Client: What is the target, and where does the binder sit on it?

Consultant: It is the flagellar protein FliJ from Desulfoscipio, possibly just one domain. The site is largely helical. The target's Tyr54, Phe60, Tyr68 and Tyr71 offer aromatic surfaces, with polar Asn64 and Thr67 among them and charged residues such as Arg46 and Glu70 nearby.

Client: The target sequence is: MNKFKFRLEPVLKHREVQEEQAAKEHARALEEYRQNNENLCAARERYAMAIQTYKPVNQFEYLNQITYTEYMTKEIKNLEAITSSSRRKFERCRENLVQAMMDRSIIEKLKEKQFRSYKLAANVLEQKENDGIATQLFLFRNK

The starting design, an 85-residue minibinder, is: SEELRLMAGLSPLDGLKAESRKSPEARREALEILRKMERKNIAGLAEAREKAERSGSEEDRKEVRQMERGLEIIRRLIEEIEAAA

Backbone model:
């Protein structure tokens, strides 16, 4: 009985490498998005504290509060843009990973189907050989 | 504690000093804000001085002195943060 050989094994190996690369890119994009979102949340908290907690009582303190909150408003807008951009990149990387997983799965399932067919053919051949031997022994003994 | 600090109404200057210690990037941002504060306070001081000259009132002169002390505080903080580099 011949050993099972999957002719598309090089294709399967290639798909596995593609999936691994997509997984790495996805993980890097997720961490970038997570970090940007944490930075944005922290900036929003600092802004809220400066507005709600700090009570200026003279012109010096008032000018400082205005300057700080003006800067924080611009910084938060910048962080919002950066976070939004990294979220979109993360979403693209996730889609790429899902596609790579599906591409690999298609070839893997084909290999499973061919292996099942090979096993059935091998079992049928083995049964015919056993039946042939028993028939020859039977015919030989009855003479 | 964090709660007591929030209740006391911590100043932007205290916050900027603390932020400036976290990273070289945070330090650069804190200095950018402080220099903008300095420019605005220089302009505000000029306006306060004009007002005090027009009115002659002690309240207006007191505001001028308070702004002068404040500007010195900003300049000292900038120097401290720059020296920590």
């Amino acid at each position: 009985m011949n050993k099972f050989k999957f002719r598309l094994e090089p294709v399967l190996k290639h798909r596995e490498v593609q999936e691994e690369q997509a997984a790495k890119e996805h993980a890097r994009a997720l961490e970038e998005y997570r970090q940007n979102n944490e930075n944005l949340c922290a900036a929003r908290e600092r802004y809220a504290m400066a507005i709600q907690t700090y009570k200026p009582v003279n012109q010096f303190e008032y000018l400082n509060q205005i300057t700080y909150t003006e800067y924080m408003t611009k910084e938060i807008k910048n962080l919002e843009a950066i976070t939004s951009s990294s979220r979109r990149k993360f979403e693209r990387c996730r889609e790429n990973l899902v596609q790579a997983m599906m591409d690999r799965s298609i070839i893997e399932k084909l290999k499973e189907k061919q292996f099942r067919s090979y096993k059935l053919a091998a079992n049928v051949l083995e049964q015919k050989e056993n039946d042939g031997i028993a028939t020859q022994l039977f015919l030989f003994r009855n003479k | 504690s964090e709660e007591l600090r929030l209740m006391a109404g911590l100043s932007p200057l205290d916050g900027l000093k603390a932020e400036s210690r976290k990273s070289p990037e945070a330090r650069r941002e804190a200095l950018e804000i402080l220099r903008k504060m300095e420019r605005k306070n220089i302009a505000g001081l000029a306006e306060a001085r004009e007002k005090a000259e027009r009115s002659g009132s002690e309240e207006d002169r007191k505001e001028v002195r308070q702004m002068e002390r404040g500007l010195e505080i900003i300049r000292r903080l900038i120097e401290e943060i720059e020296a920590a580099a």

Consultant: All the structures and binding effects we discuss are computed, not measured. Mutations are always in the binder, and each round is compared with the template, the best design up to that point.

Client: Round 1 makes G15E and K40R. Gly15 has no steady target contact, and Lys40 forms a salt bridge with the target's Glu70.

Consultant: The modelled interaction gets stronger, and both mutations enter the template. Arg40 keeps the bridge and adds a hydrogen bond to target Thr67, while Glu15 grazes target Tyr68. The binder's Lys36 now pairs with Glu70 too, and its Glu29 hydrogen-bonds to target Tyr71. Arginine's broad charged tip may help by serving neighbouring partners, though neither mutation is tested alone.

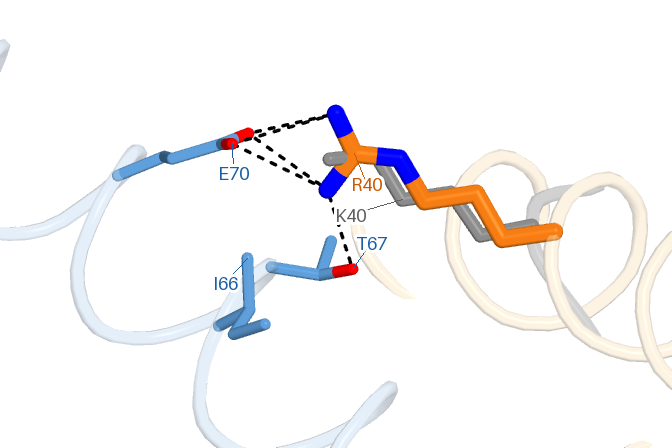
K40R beside target Ile66, Thr67 and Glu70, with the old side chain gray, the new one orange and the target's residues blue. In every panel, a dashed line is a polar contact in that particular model; a bond that most other predictions lack is treated as absent in the text.

Client: Round 2 pairs N41L with M67R. Asn41 rests on target Phe60 and hydrogen-bonds to target Asn64, while Met67 lies against target Gln59.

Consultant: Here the modelled interaction gets much weaker, with no reliable binding arrangement predicted. Leucine's side chain cannot make that hydrogen bond, and arginine puts a charge where methionine packed. Either could be responsible.

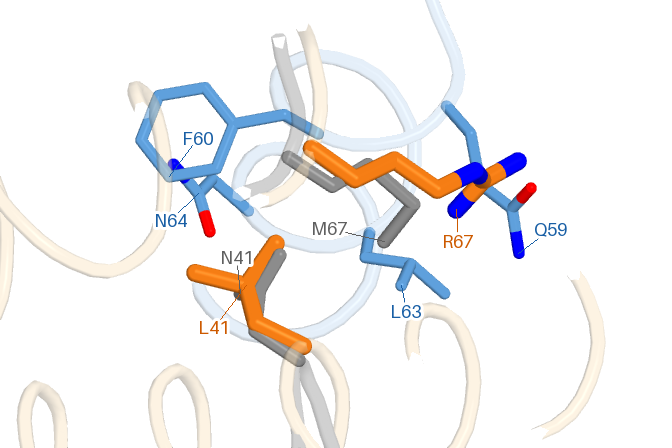
N41L and M67R, overlaid on the template's pose, with target Gln59, Phe60, Leu63 and Asn64.

Client: What about L10F and G70A in round 3? Leu10 only brushes target Tyr54, and Gly70 only brushes target Phe60.

Consultant: The modelled interaction becomes far weaker, and the binder's placement is uncertain. Both mutations add bulk. Even alanine's methyl group might crowd a tight spot beside Phe60, but this round cannot separate the two.

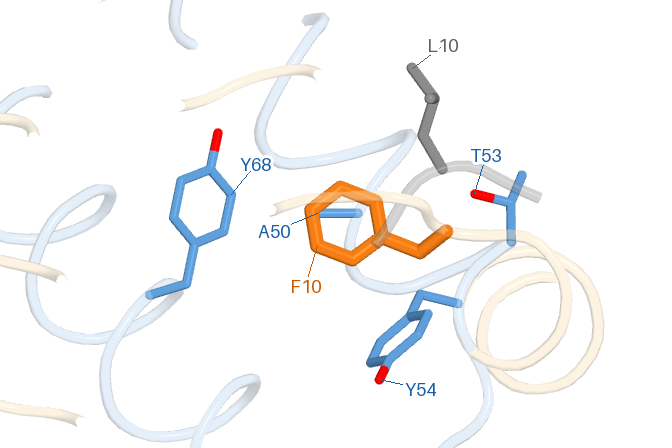
L10F, overlaid on the template's pose, with target Ala50, Thr53, Tyr54 and Tyr68.

Client: Round 4 brings P12A and M37E. Pro12 sits against the target's Tyr54 and Tyr68, and Met37 against its Asn64, Thr67 and Tyr68.

Consultant: These leave the modelled interaction much weaker, without a trustworthy pose. Glutamate at 37 would put a charge in an uncharged, closely packed patch, probably at the cost of shedding water. Losing the proline ring could also matter.

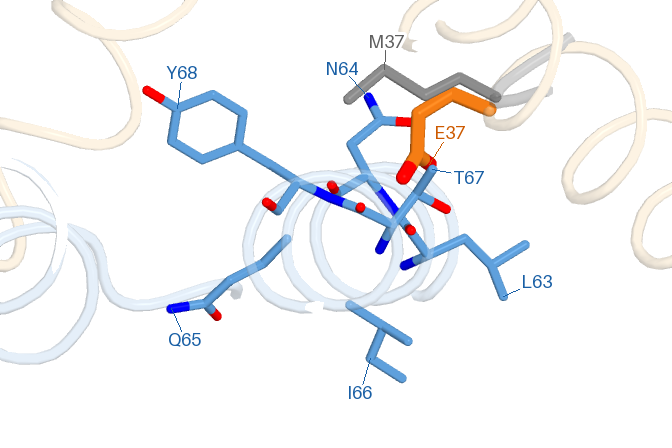
M37E, overlaid on the template's pose, with target residues Leu63 through Tyr68.

Client: Round 5 tries P12L and E29D. Pro12 touches those same tyrosines, and Glu29 hydrogen-bonds to target Tyr71 while lying near the like-charged target Glu75.

Consultant: The modelled interaction is about the same, so the template stays. Leu12 meets target Asn64 and Tyr68, and Asp29 keeps the hydrogen bond and packs against Tyr71, still near Glu75. The binder's Lys36 loses target Thr67 and Glu70, and its Met37 loses Tyr68. Gains and losses may cancel, but proline is evidently replaceable here.

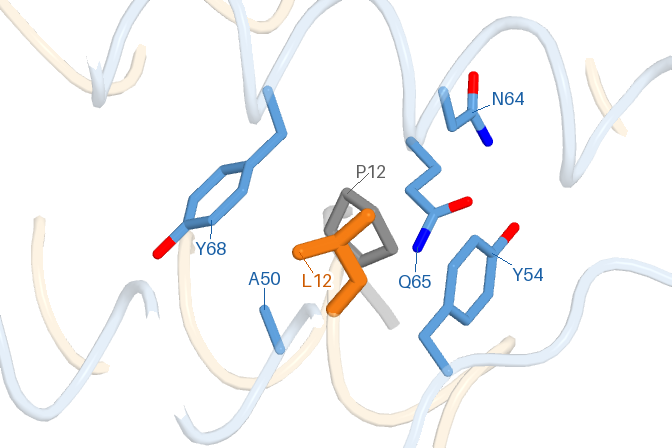
P12L with target Ala50, Tyr54, Asn64, Gln65 and Tyr68.

Client: Round 6 combines L13F, M37E, E63K and Q66L. On the target, Leu13 contacts Phe60, Met37 occupies the patch by Thr67, Glu63 skims Gln59, and Gln66 leans on Asn58.

Consultant: A far weaker modelled interaction results, with no dependable pose. M37E recurs with different companions, adding to the suspicion that charge suits that position poorly. A larger side chain at 13 might also crowd Phe60.

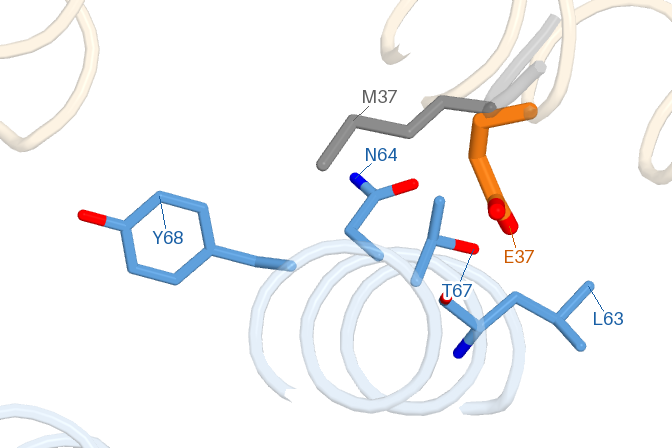
M37E, overlaid on the template's pose, with target Leu63, Asn64, Thr67 and Tyr68.

Client: Round 7 has N41M and E47Q. Asn41 engages the target's Phe60 and Asn64, whereas Glu47 has no lasting target contact.

Consultant: The modelled interaction gets much weaker, and the prediction settles on no convincing arrangement. Both nonpolar replacements for Asn41 have fared badly, suggesting that its compact amide and hydrogen bond matter, although each came with another mutation.

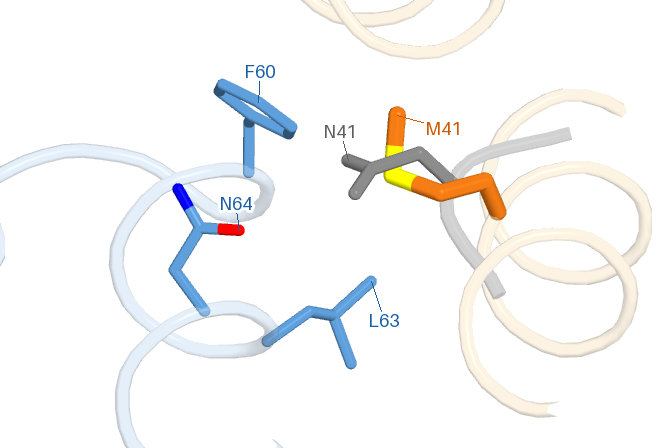
N41M with target Phe60, Leu63 and Asn64.

Client: And M37R with R40Y in round 8? Met37 packs against the target's Asn64, Thr67 and Tyr68, and Arg40 bonds with its Thr67 and Glu70.

Consultant: Together they make the modelled interaction much weaker, and the binder shifts. Arg37 touches target Leu63 and hydrogen-bonds to Asn64 and Thr67, but Tyr40 finds no steady partner. The binder's Leu16, Glu29 and Lys36 lose contacts with target Tyr68, Tyr71 and Thr67, respectively. The new hydrogen bonds apparently cannot repay the lost salt bridge and packing.

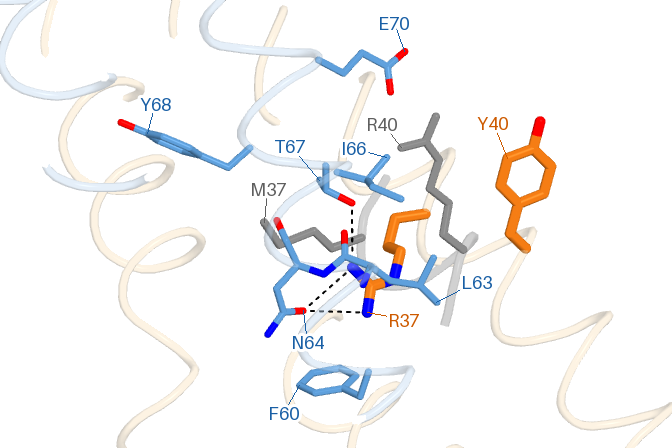
M37R and R40Y with target Phe60, Leu63, Asn64, Thr67, Tyr68 and Glu70.

Client: Round 9 uses L10F with Q66E. Leu10 is in light contact with target Tyr54, and Gln66 rests on target Asn58.

Consultant: The modelled interaction gets stronger, and both are carried forward. From its loop, Phe10 packs against the target's Met49, Ala50, Tyr54 and Tyr68, a hydrophobic patch that plausibly suits a broad ring. Glu66 only grazes Asn58, while the binder's Glu63 gains packing on target Gln59. Since phenylalanine fits here, G70A becomes the likelier problem in round 3.

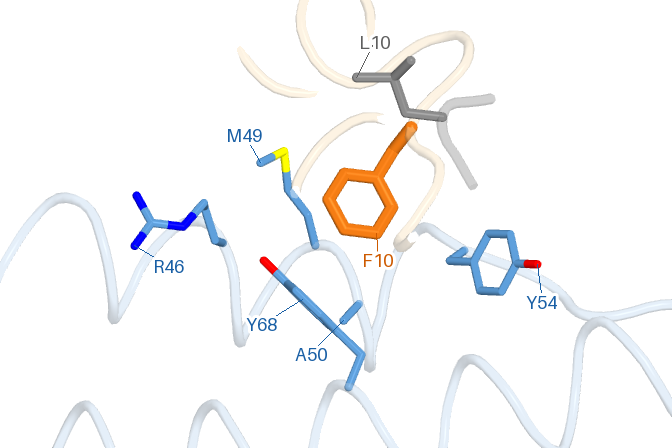
L10F with target Arg46, Met49, Ala50, Tyr54 and Tyr68.

Client: Round 10 makes L4A, F10L, I33V and G44A. Leu4 has no steady target contact, and Phe10 covers that patch. Ile33 meets target Tyr71, and Gly44 skims target Gln59 and Leu63.

Consultant: There is little change in the modelled interaction, and the template stands. Leu10 retains only target Met49, while Ala4, Val33 and Ala44 behave like their predecessors. The binder's Pro12 gains target Asn64, and its Glu63 loses Gln59. The contacts don't explain why so little is lost overall, which cautions against calling Phe10 essential.

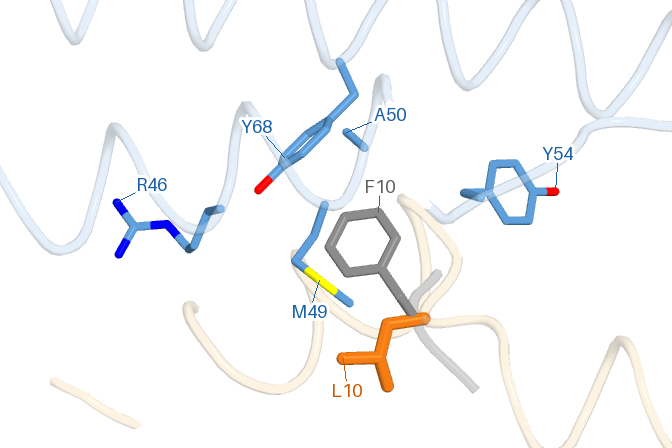
F10L with target Arg46, Met49, Ala50, Tyr54 and Tyr68.

Client: In round 11 we have L4A, E15L, M37F and E63K. Leu4 has no target partner, Glu15 now packs against target Tyr68, Met37 fills its usual patch, and Glu63 rests on target Gln59 and hydrogen-bonds to its backbone.

Consultant: The modelled interaction gets far weaker. Phe37 keeps methionine's partners, but neither Ala4 nor Lys63 holds a contact. Leu15 spreads onto target Met49 and Ala50 as well as Tyr68, while the binder's Phe10 loses Met49, Ala50 and Tyr54. Positions 10 and 15 may compete for the same surface, though a bulkier residue at 37 could contribute. Added packing by binder Ser11 and Arg40 does not compensate.

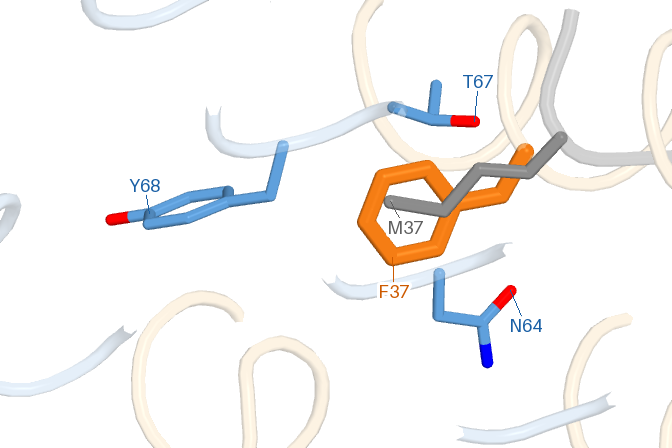
M37F with target Asn64, Thr67 and Tyr68.

Client: Round 12 is A18V and I42T. Neither original residue touches the target consistently.

Consultant: The modelled interaction holds about level, and neither mutation is kept. The new residues also lack steady contacts, which probably explains it. The binder's Asn41 picks up target Leu63 without evident benefit.

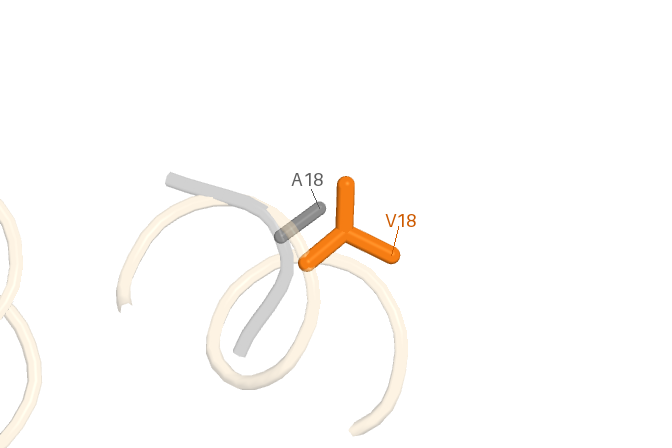
A18V, with no target residue close enough to be drawn.

Client: Round 13 introduces E19M, G44A, A48L and E63R. Glu19 forms a salt bridge with target Arg46, Gly44 brushes target Gln59 and Leu63, Ala48 has no steady contact, and Glu63 packs and hydrogen-bonds with Gln59.

Consultant: This set makes the modelled interaction stronger, and all four join the template. Met19 gives up the salt bridge and lies against target Tyr71. Ala44 keeps the same light contacts, Leu48 just reaches Gln59, and Arg63 has no steady partner. The binder's Glu29 gains packing on Tyr71, and its Met67 on target Phe60. Covering aromatic rings may outweigh the lost polar bonds, but no single mutation can take the credit. Losing Glu63 alone also looks an unlikely explanation for rounds 6 and 11.

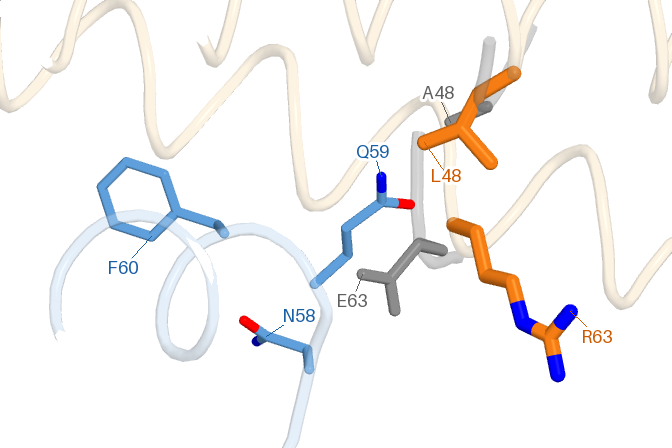
E63R and A48L with target Asn58, Gln59 and Phe60.

Client: Round 14 applies L4A and L6Q. Both leucines are in the binder's first helix, without lasting target contacts.

Consultant: No real difference appears in the modelled interaction, so the template is unchanged. Ala4 and Gln6 find no partners either, suggesting these positions contribute little to the interface.

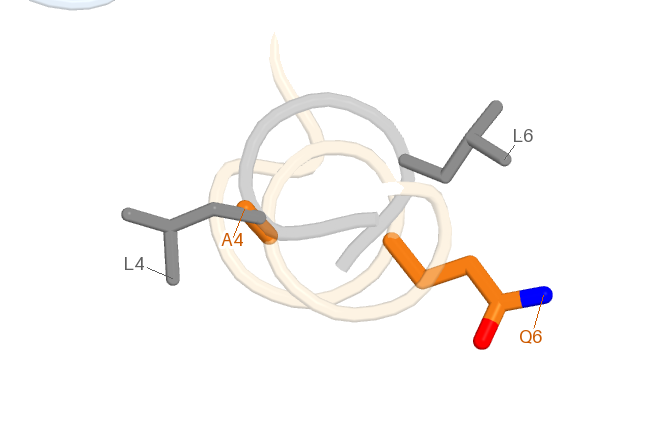
L4A and L6Q, with no target residue near enough to be drawn.

Client: Round 15 groups L16V, I33K, R40Y and I74V. Leu16, Ile33 and Ile74 pack against the target's Tyr68, Tyr71 and Phe60, respectively, and Arg40 bonds with its Thr67 and Glu70.

Consultant: Much weaker is the verdict on the modelled interaction, and no credible pose emerges. The valines shorten hydrophobic side chains, lysine brings charge to another packing position, and tyrosine removes a salt bridge. R40Y also featured in round 8, but the damage here may well be shared.

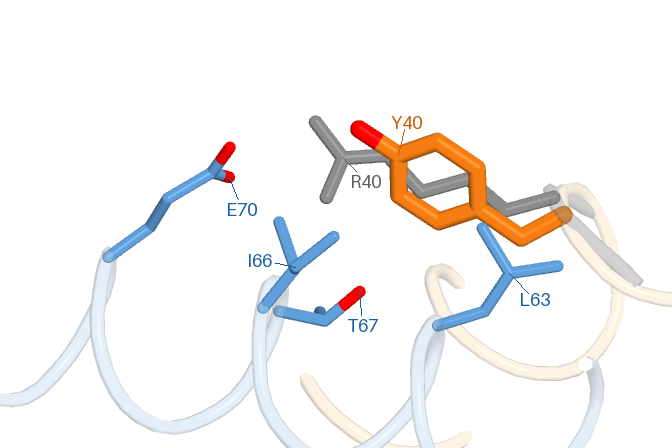
R40Y, overlaid on the template's pose, with target Leu63, Ile66, Thr67 and Glu70.

Client: Round 16 tests E25K and I42T. Neither Glu25 nor Ile42 has a steady target partner.

Consultant: The modelled interaction stays much as it was, and so does the template. Lys25 and Thr42 make no steady contacts, which is probably why even a charge reversal passes unnoticed. The binder's Glu29 loses its packing on target Tyr71 at no clear cost.

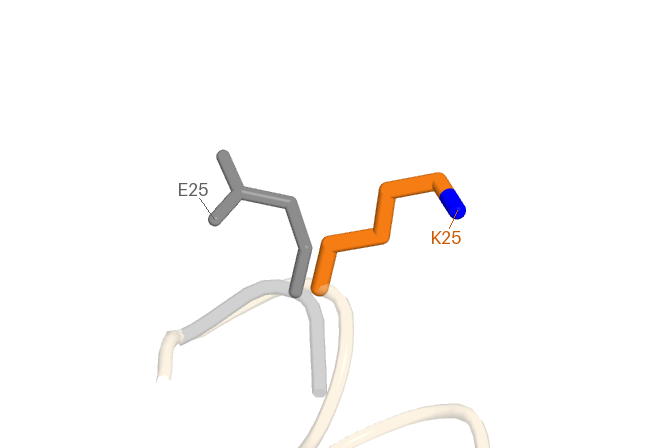
E25K, with no target residue within drawing range.

Client: Which design is best overall?

Consultant: The template from round 13, carrying L10F, G15E, E19M, K40R, G44A, A48L, E63R and Q66E. Its modelled interaction is far stronger than the starting design's, and its interface is confidently predicted.

Its sequence is: SEELRLMAGFSPLDELKAMSRKSPEARREALEILRKMERRNIAALAELREKAERSGSEEDRKRVREMERGLEIIRRLIEEIEAAA

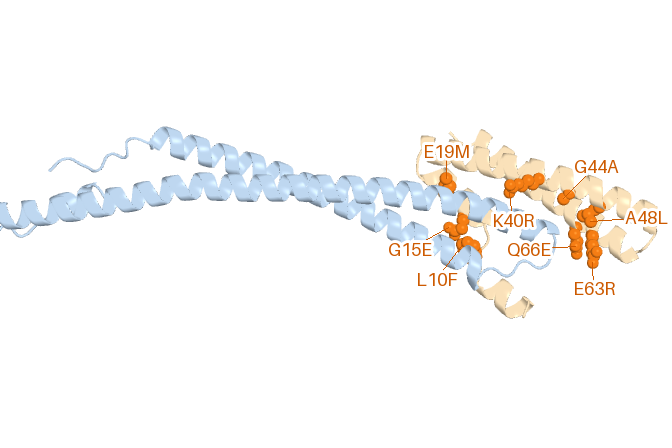
The whole final complex, with the target pale blue, the binder pale orange and side chains that differ from the start as orange spheres.

Client: So what does this target want from a binder?

Consultant: The predictions favor hydrophobic cover for its aromatic rings. Binder Phe10, Pro12 and Leu16 gather around target Tyr68, with the first two also reaching Tyr54. Binder Met19 and Ile33 meet target Tyr71, and binder Leu13, Met67 and Ile74 meet target Phe60. At the centre, the predictions favor flexible, uncharged Met37, alongside Asn41 hydrogen-bonding to target Asn64 and Arg40 engaging target Thr67 and Glu70.

They disfavor designs with charge at binder position 37, a nonpolar residue at 41 or tyrosine at 40, and hint against added bulk at 70 or leucine at 15 beside Phe10. Positions 4, 6, 18, 25 and 42 appear tolerant. Because mutations always came in groups, each of these preferences remains an inference.